# Fitting a minibinder to 5'-deoxynucleotidase

A lone tryptophan marks this site on 5'-deoxynucleotidase. It lies among leucines and a methionine on a largely helical surface, bordered by charged and polar side chains. An 88-residue minibinder meets this surface with its first and third helices.

Target sequence: MIKQLPSILEFLRQAEQLKDTLRTTWTSSGRQESTAEHTWRLCLLAMLVSKHYPHLNSERILKLCIVHDIAEAISGDISAIEQHAGLDKSAIEMRDLKILIAPLTQDLQNEMLELWLEYDQALSEEAKLTKALDKLETILQHTQGKNPENFDYEFNLTYGNKQTEFDELTYTLRLLVDKDTAKLANNS

Starting binder: QEEEKDEEFDKDLNKLAQKIMELLASGGNKEAAEEIFELFLKLFPEIKKNGFSDDLKHRFFKLFLIFIVILENFFGGDFDFFDDDDDQ

Folding the sequences together gives this model.
Amino acid sequence: MIKQLPSILEFLRQAEQLKDTLRTTWTSSGRQESTAEHTWRLCLLAMLVSKHYPHLNSERILKLCIVHDIAEAISGDISAIEQHAGLDKSAIEMRDLKILIAPLTQDLQNEMLELWLEYDQALSEEAKLTKALDKLETILQHTQGKNPENFDYEFNLTYGNKQTEFDELTYTLRLLVDKDTAKLANNS
Amino acid sequence: QEEEKDEEFDKDLNKLAQKIMELLASGGNKEAAEEIFELFLKLFPEIKKNGFSDDLKHRFFKLFLIFIVILENFFGGDFDFFDDDDDQ
Repeated sequence: MIKQLPSILEFLRQAEQLKDTLRTTWTSSGRQESTAEHTWRLCLLAMLVSKHYPHLNSERILKLCIVHDIAEAISGDISAIEQHAGLDKSAIEMRDLKILIAPLTQDLQNEMLELWLEYDQALSEEAKLTKALDKLETILQHTQGKNPENFDYEFNLTYGNKQTEFDELTYTLRLLVDKDTAKLANNS
Repeated sequence: QEEEKDEEFDKDLNKLAQKIMELLASGGNKEAAEEIFELFLKLFPEIKKNGFSDDLKHRFFKLFLIFIVILENFFGGDFDFFDDDDDQ
């Protein structure tokens, strides 16, 4: 491990960009949210619901939360709407993931790729739950933020529906958040 | 049944993704990597022959690019990994 520390430091220097990678979400004070802040609160949400899932690996879920957006350090957040412009988000994310993890030792690179692939392809129940919680964290933030004047709250009422139907807990949490989204859609 | 071809291809892509996961978990077995490559070779012609949705086509090529990155990580850019002479 000690011989690997310089490579870990180099990786962390590159990963700093997650603190500066701005999302199309805003806090209640009007500041634009970073990818790092989204991920941190996603991990908080996952931690709070973990006791409901004793049959799932909670450590794995947290690792999936941490890794799922990590490639955004290189190319930034690509919105779901922009993906229809012919831009292949997956190819950009994989290129960027390779660039970001390149300083790490081979074993650490493989672990990062495994987690990213598990999440990206929804290969486990842990990954499916993480996708549901990710959508929930995002739409929750949209109900709190000082959003742009023309923010589309109607889009949020259907955004991520497939993912948030993971189980009764995620569905119930979705309904609670949707009440606030609907109020905002009606007030526009 | 009009989307039956798409559903069957989606299952093929899930199988590919699972084998890539197994390759990662095993620490890079060369025979496992060769098996995955053969599966891609079998599926490339299907992309040309069938009118799969754009989402499925994108998923296929994404998995292929992911696989190439993984091969570089395990084999260090040695592109003759299908050759039996694997010594350095």

All structures and outcomes here are computed, not measured in an experiment. Each candidate edits the binder and is compared with the current lead, initially the starting design.

## A17N

Binder A17, in helix 1, rests against target Q121 and L123. What does a polar asparagine do here?

Result: The edit is predicted to be very harmful and is dropped. No reliable bound structure emerges. The amide may be too large or too polar for this spot.

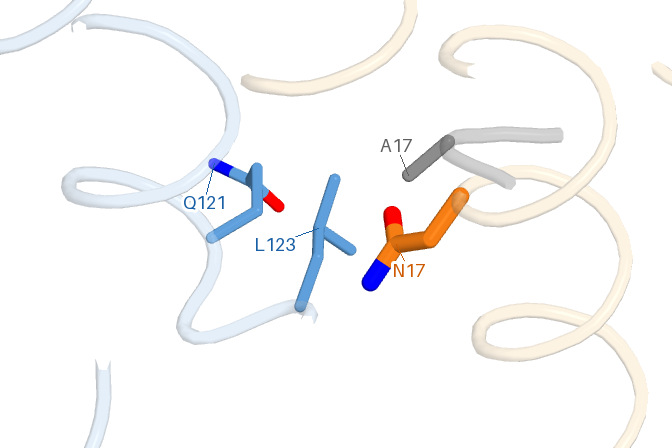
A17N near target Q121 and L123, with the old side chain in gray, the new one in orange and target residues in blue. Throughout, dashed lines are the polar contacts of just the one model drawn; the description keeps to bonds found in a majority of the models.

## A17M

How does flexible, nonpolar methionine fare in place of the same binder alanine, beside target Q121 and L123?

Result: Predicted binding is far weaker, so alanine stays. Again the complex cannot be placed with confidence, suggesting that size matters more than polarity.

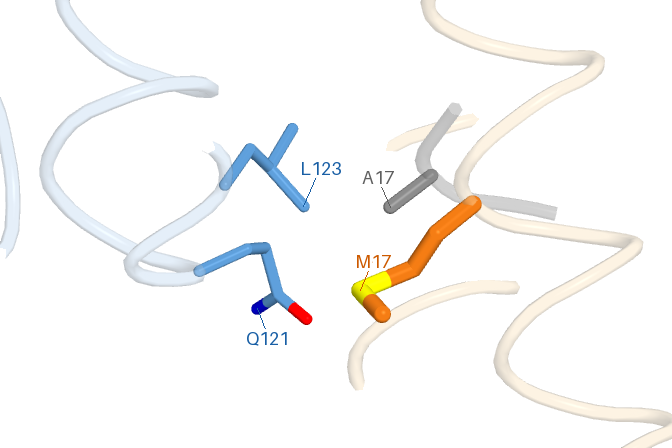
A17M beside target Q121 and L123.

## V69I

Binder V69, in helix 3, lies against target M94 and K98. What follows from adding one carbon?

Result: This is a better predicted binder and becomes the current lead. I69 keeps both neighbors, and its backbone hydrogen-bonds to K98, although binder K62 stops packing against target D120. Isoleucine probably fills the space by the methionine and the lysine's hydrocarbon stem more fully.

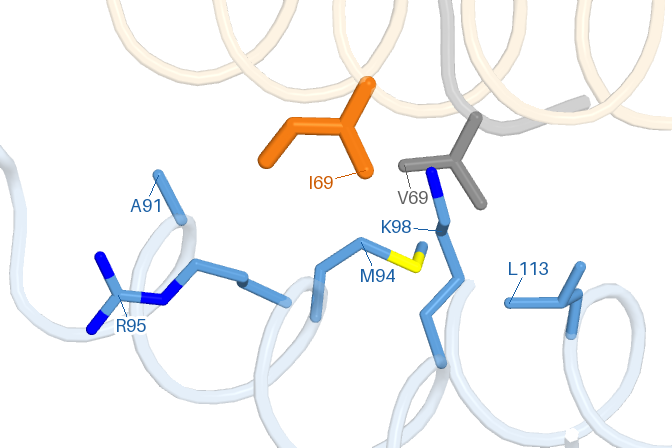
V69I with target A91, M94, K98 and L113.

## A17I

Binder A17 borders target Q121 and L123. How does branched isoleucine compare?

Result: The candidate is much less likely to bind, by the model, and is discarded. It has no dependable placement. A bulky branch plausibly obstructs the close approach of helix 1.

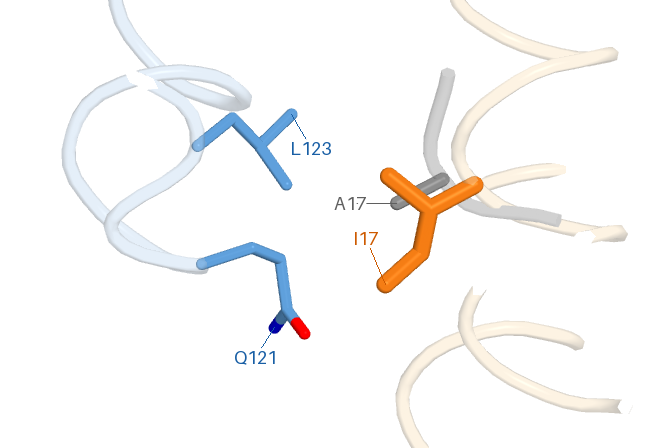
A17I next to target Q121 and L123.

## A25R/I66L

Binder A25, in helix 1, only grazes target E114, while I66 in helix 3 contacts target W116 and L117. What happens with a new charge and a shifted branch?

Result: Predicted binding is stronger, and both edits carry forward. R25 forms a salt bridge with E114, despite approaching the like-charged target R60. L66 retains isoleucine's partners, and binder L24, H58 and R59 gain packing contacts. The salt bridge is a plausible cause, but neither edit is tested alone.

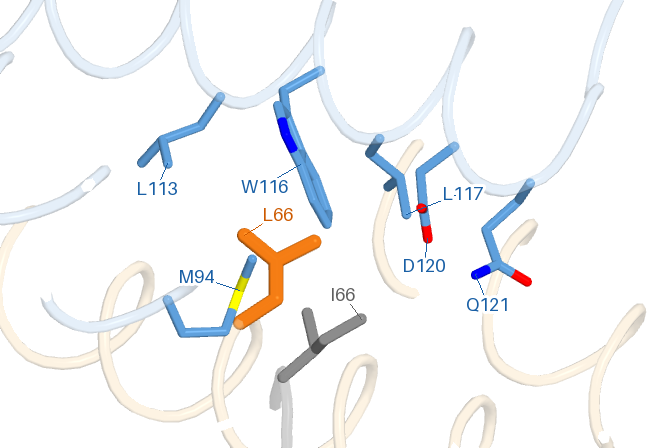
I66L among target M94, W116, L117 and D120.

## L24Y/R59F

Binder L24, in helix 1, nestles against target N110, L113 and E114. Binder R59, in helix 3, hydrogen-bonds to target Q121. What do aromatic rings do at these positions?

Result: The pair is predicted to be very harmful and is rejected. The bound arrangement becomes uncertain. Tyrosine may crowd the leucine's site and phenylalanine cannot make arginine's hydrogen bond, so either could be responsible.

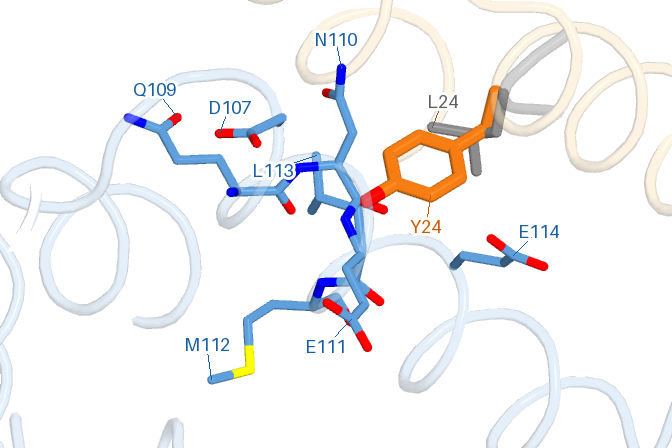
L24Y laid onto the earlier design's pose, near target N110, L113 and E114.

## K62S

Binder K62, in helix 3, touches target S90 and forms a salt bridge with target D120. What is the effect of a short, neutral serine?

Result: This is a poorer predicted binder, so lysine remains. S62 only brushes its surroundings, and binder A17, L66 and I69 lose packing. In this setting, serine apparently offers nothing to replace the salt bridge.

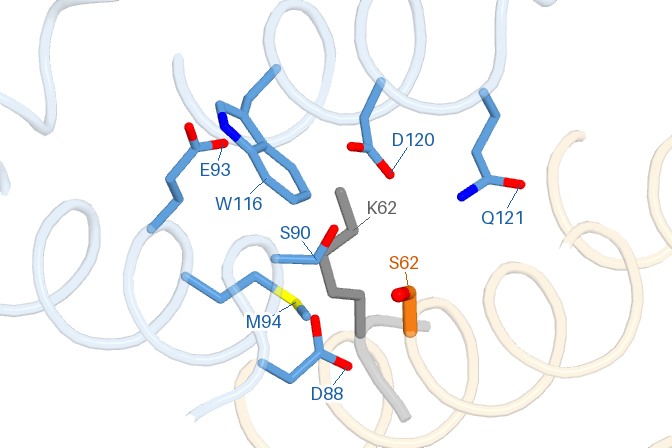
K62S with target D88, S90, D120 and Q121.

## N14D/Q18R/N73F

In binder helix 1, N14 has no lasting target contact and Q18 skims target L123. In helix 3, N73 hydrogen-bonds to target Q109 and, through its backbone, to Q106. How do two charges and a ring fare?

Result: The candidate is more likely to bind, by the model, and becomes the current lead. D14 and R18 both meet L123, with R18 hydrogen-bonding to its backbone. F73 lies against target K98, Q109 and L113. Other contacts shift in both directions. Added nonpolar coverage may outweigh the lost hydrogen bonds, though the credit cannot be divided.

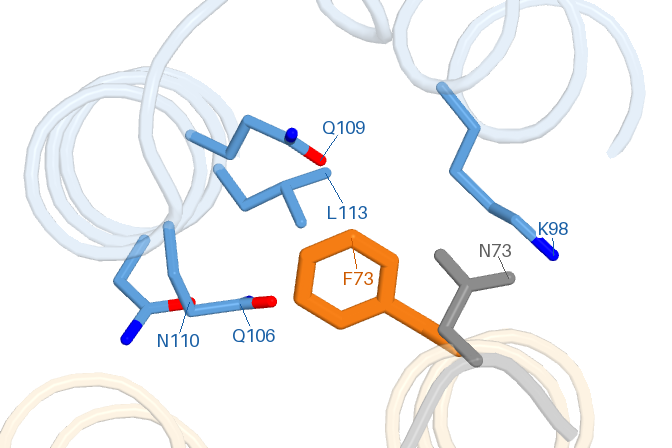
N73F near target K98, Q109 and L113, with the old binder laid onto the new pose.

## M21V/L24H

Binder M21, in helix 1, spans target E114, L117, E118 and L123. Binder L24 contacts target L113 and E114, and its backbone hydrogen-bonds to N110. What do valine and histidine make of these sites?

Result: Predicted binding is far weaker, and neither edit is kept. No trustworthy complex is found. Valine lacks methionine's reach, and histidine brings a polar ring to a leucine patch; either might disrupt the fit.

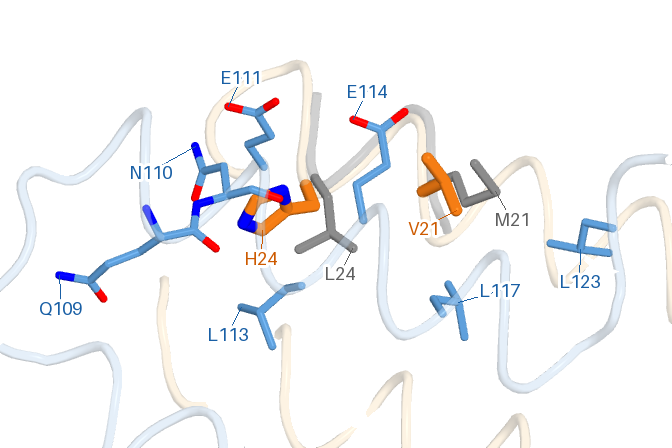
L24H and M21V laid onto the earlier design's pose, by target L113, E114, L117 and L123.

## A17E/R25Q/R59E

Binder A17 adjoins target Q121 and L123, R25 pairs with target E114, and R59 hydrogen-bonds to Q121. What happens when the binder becomes more negative?

Result: This is a much poorer predicted binder and is set aside. It has no convincing docked position. Enlarging residue 17 could suffice, while the lost salt bridge and added acids facing an acidic surface may contribute.

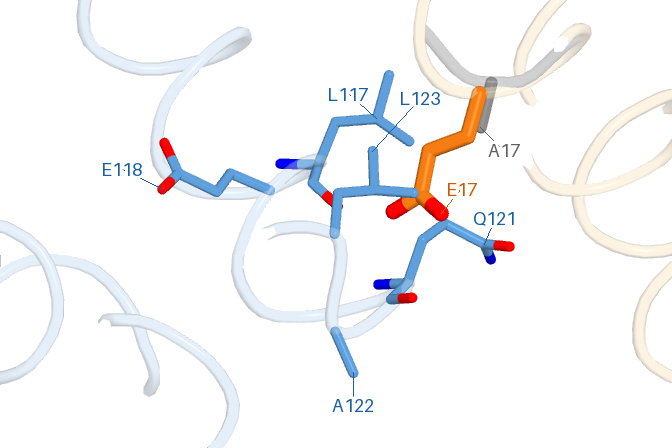
A17E laid onto the earlier design's pose, near target E118, Q121 and L123.

## A17M/L24Y/K62H

Binder A17 sits by target Q121 and L123, and L24 by target N110, L113 and E114. Binder K62 now touches target D88 and hydrogen-bonds to S90. How does this combination of methionine and two rings perform?

Result: Together the edits are predicted to be very harmful, and none is retained. The binder's position is unresolved. A17M has the same effect alone, so little can be inferred about the rings.

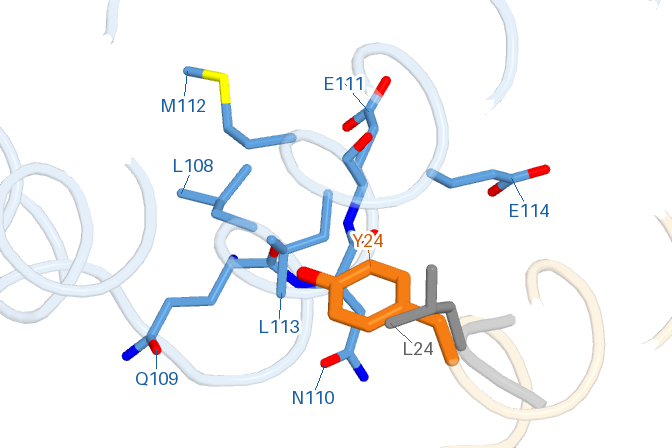
L24Y laid onto the earlier design's pose, beside target N110, L113 and E114.

## A17G

The methyl group of binder A17 meets target Q121 and L123. What happens when it is removed?

Result: Predicted binding is stronger, and glycine joins the current lead. G17 makes only glancing contact with target L117 and L123. Binder L66 gains contact with Q121, while D14, R18 and M21 lose some packing. Although glycine usually destabilizes helices, the extra room may let this one settle more comfortably, consistent with the results for larger residues.

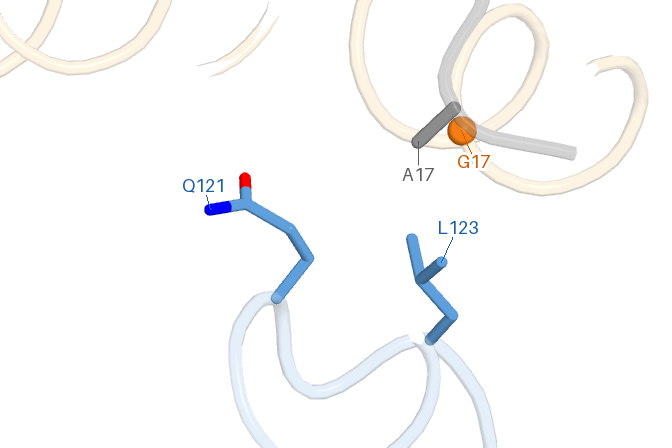
A17G by target Q121 and L123.

## K62Y/F73L

Binder K62 contacts target D88 and S90, and F73 covers target K98, Q109 and L113. What comes of adding a ring at one site and removing it at the other?

Result: The candidate is far less likely to bind, by the model, and is dropped. Y62 reaches target S90, W116 and Q121 and hydrogen-bonds to D120, but L73 scarcely meets the target. Binder L66 and I69 also lose contacts. Tyrosine may displace helix 3, or leucine may leave too much uncovered.

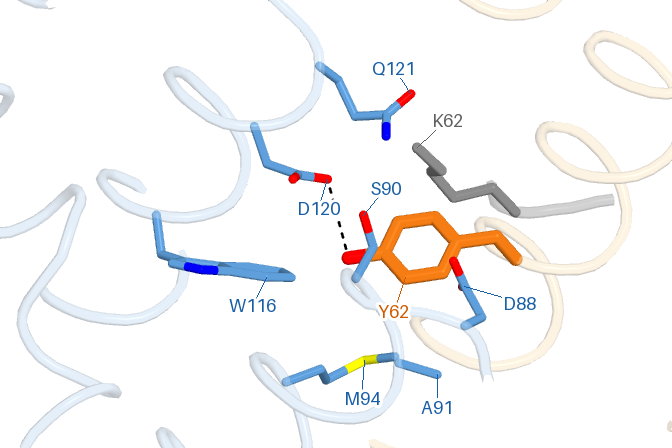
K62Y among target S90, W116, D120 and Q121.

## R25F

Binder R25 lies along target E114 and forms a salt bridge with it, close to the positive target R60. How does an uncharged ring compare?

Result: The edit is predicted to be harmful, so arginine stays. F25 still touches E114 but cannot pair with its charge. The salt bridge seems worth more than relief from the nearby like charge.

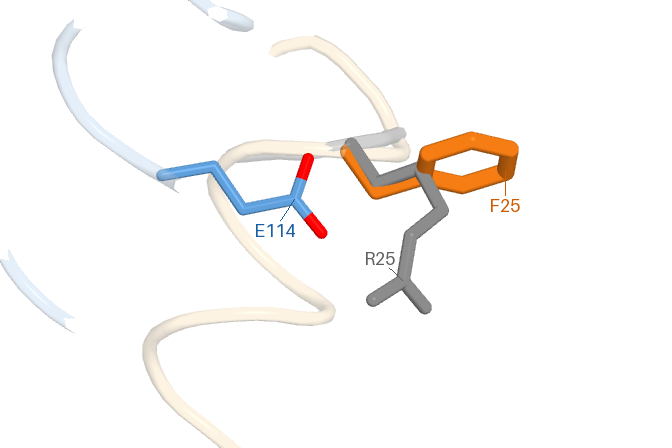
R25F against target E114.

## F81E

Binder F81 lies in a loop, with no persistent target contact. What does glutamate change?

Result: The edit is predicted to be harmless, with no clear gain, and is not adopted. E81 also stays clear of the target, which probably explains the indifference.

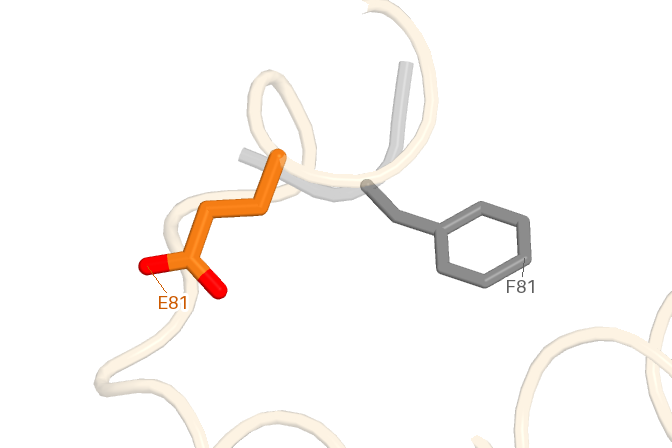
F81E with the old binder laid onto the new pose and no target residue close enough to draw.

## H58N/L66S

In binder helix 3, H58 lightly touches target D88, while L66 contacts target S90, M94, W116 and Q121. How do smaller polar residues fare?

Result: Predicted binding is weaker, and the current lead stands. N58 makes no sustained contact, and S66 retains only M94. Uncovering the tryptophan is the likelier cost, though the edits are not separated.

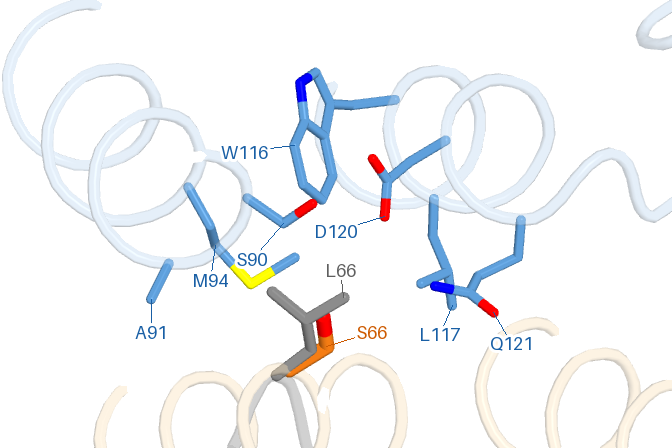
L66S with target S90, M94, W116 and Q121.

## K62R/F74R

Binder K62 meets target D88 and S90, and F74, also in helix 3, leans on target N110. What do two arginines bring?

Result: This is a poorer predicted binder and is not kept. R62 forms a salt bridge with D88, and R74 hydrogen-bonds to target Q109 and N110. Packing elsewhere is both gained and lost, so the contacts do not readily explain the decline.

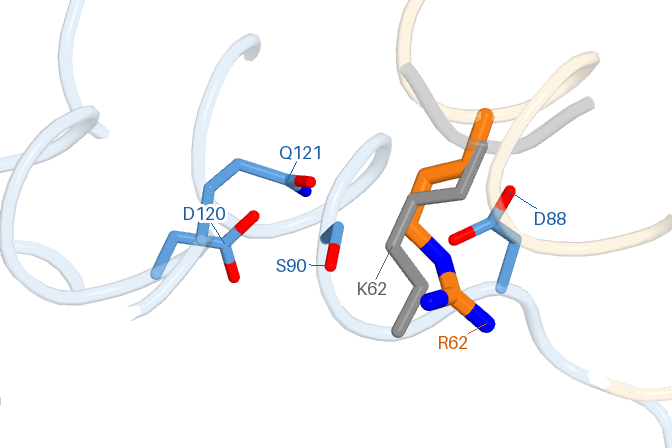
K62R near target D88, S90 and D120.

## G27N/K62S

Binder G27, in a loop, hardly reaches target N110. Binder K62 touches target D88 and hydrogen-bonds to S90. What do asparagine and serine do together?

Result: The pair is predicted to be helpful, and both edits are kept. N27 hydrogen-bonds to N110, and S62 to D88. K62S alone is predicted to be harmful in an earlier design, where lysine has a salt bridge with target D120. That bridge is absent from the lead edited here, so serine may cost less, or N27 may compensate.

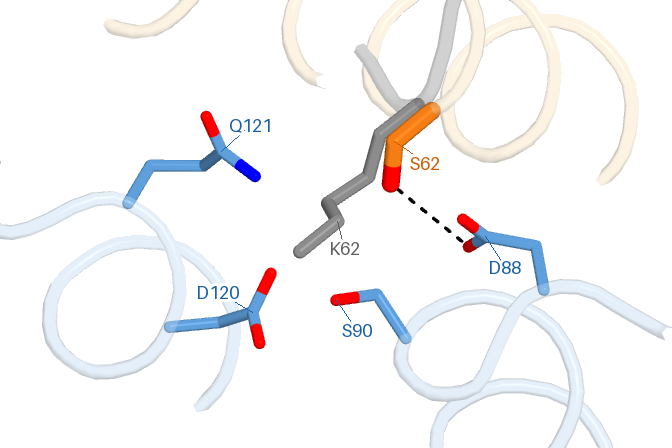
K62S beside target D88, S90 and D120.

## What the predictions favor

The best design overall carries N14D/A17G/Q18R/A25R/G27N/K62S/I66L/V69I/N73F. It is a far better predicted binder than the start, and its interface is modelled with confidence.

Final binder: QEEEKDEEFDKDLDKLGRKIMELLRSNGNKEAAEEIFELFLKLFPEIKKNGFSDDLKHRFFSLFLLFIIILEFFFGGDFDFFDDDDDQ

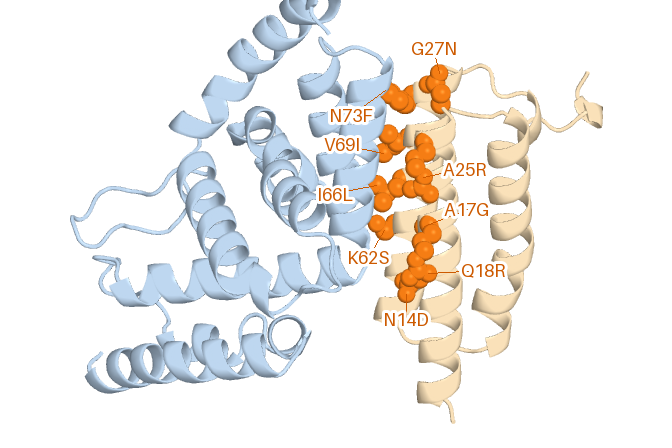
The final complex, with the target in pale blue, the binder in pale orange and side chains that differ from the start as orange spheres.

The predictions favor a nonpolar face on binder helix 3: leucine at 66 against target M94 and W116, isoleucine at 69 against A91, M94 and K98, and phenylalanine at 73 over K98, Q109 and L113. On helix 1, binder I20, M21 and L24 cover the target stretch from L113 to L123. Binder position 17 needs minimal bulk, with glycine preferred to alanine.

Around this core, they favor arginine at binder position 25 for target E114, and hydrogen bonds from binder N27 to target N110, R59 to Q121, and H58 and S62 to D88. The choice at 62 appears to depend on its surroundings, and several of these preferences rest on combined edits.

The clearest things to avoid are a side chain larger than alanine at binder position 17 and an uncharged ring at 25. With less certainty, the predictions also disfavor rings at 24 or 62, shrinking 21, 66 or 73, and replacing the arginine at 59.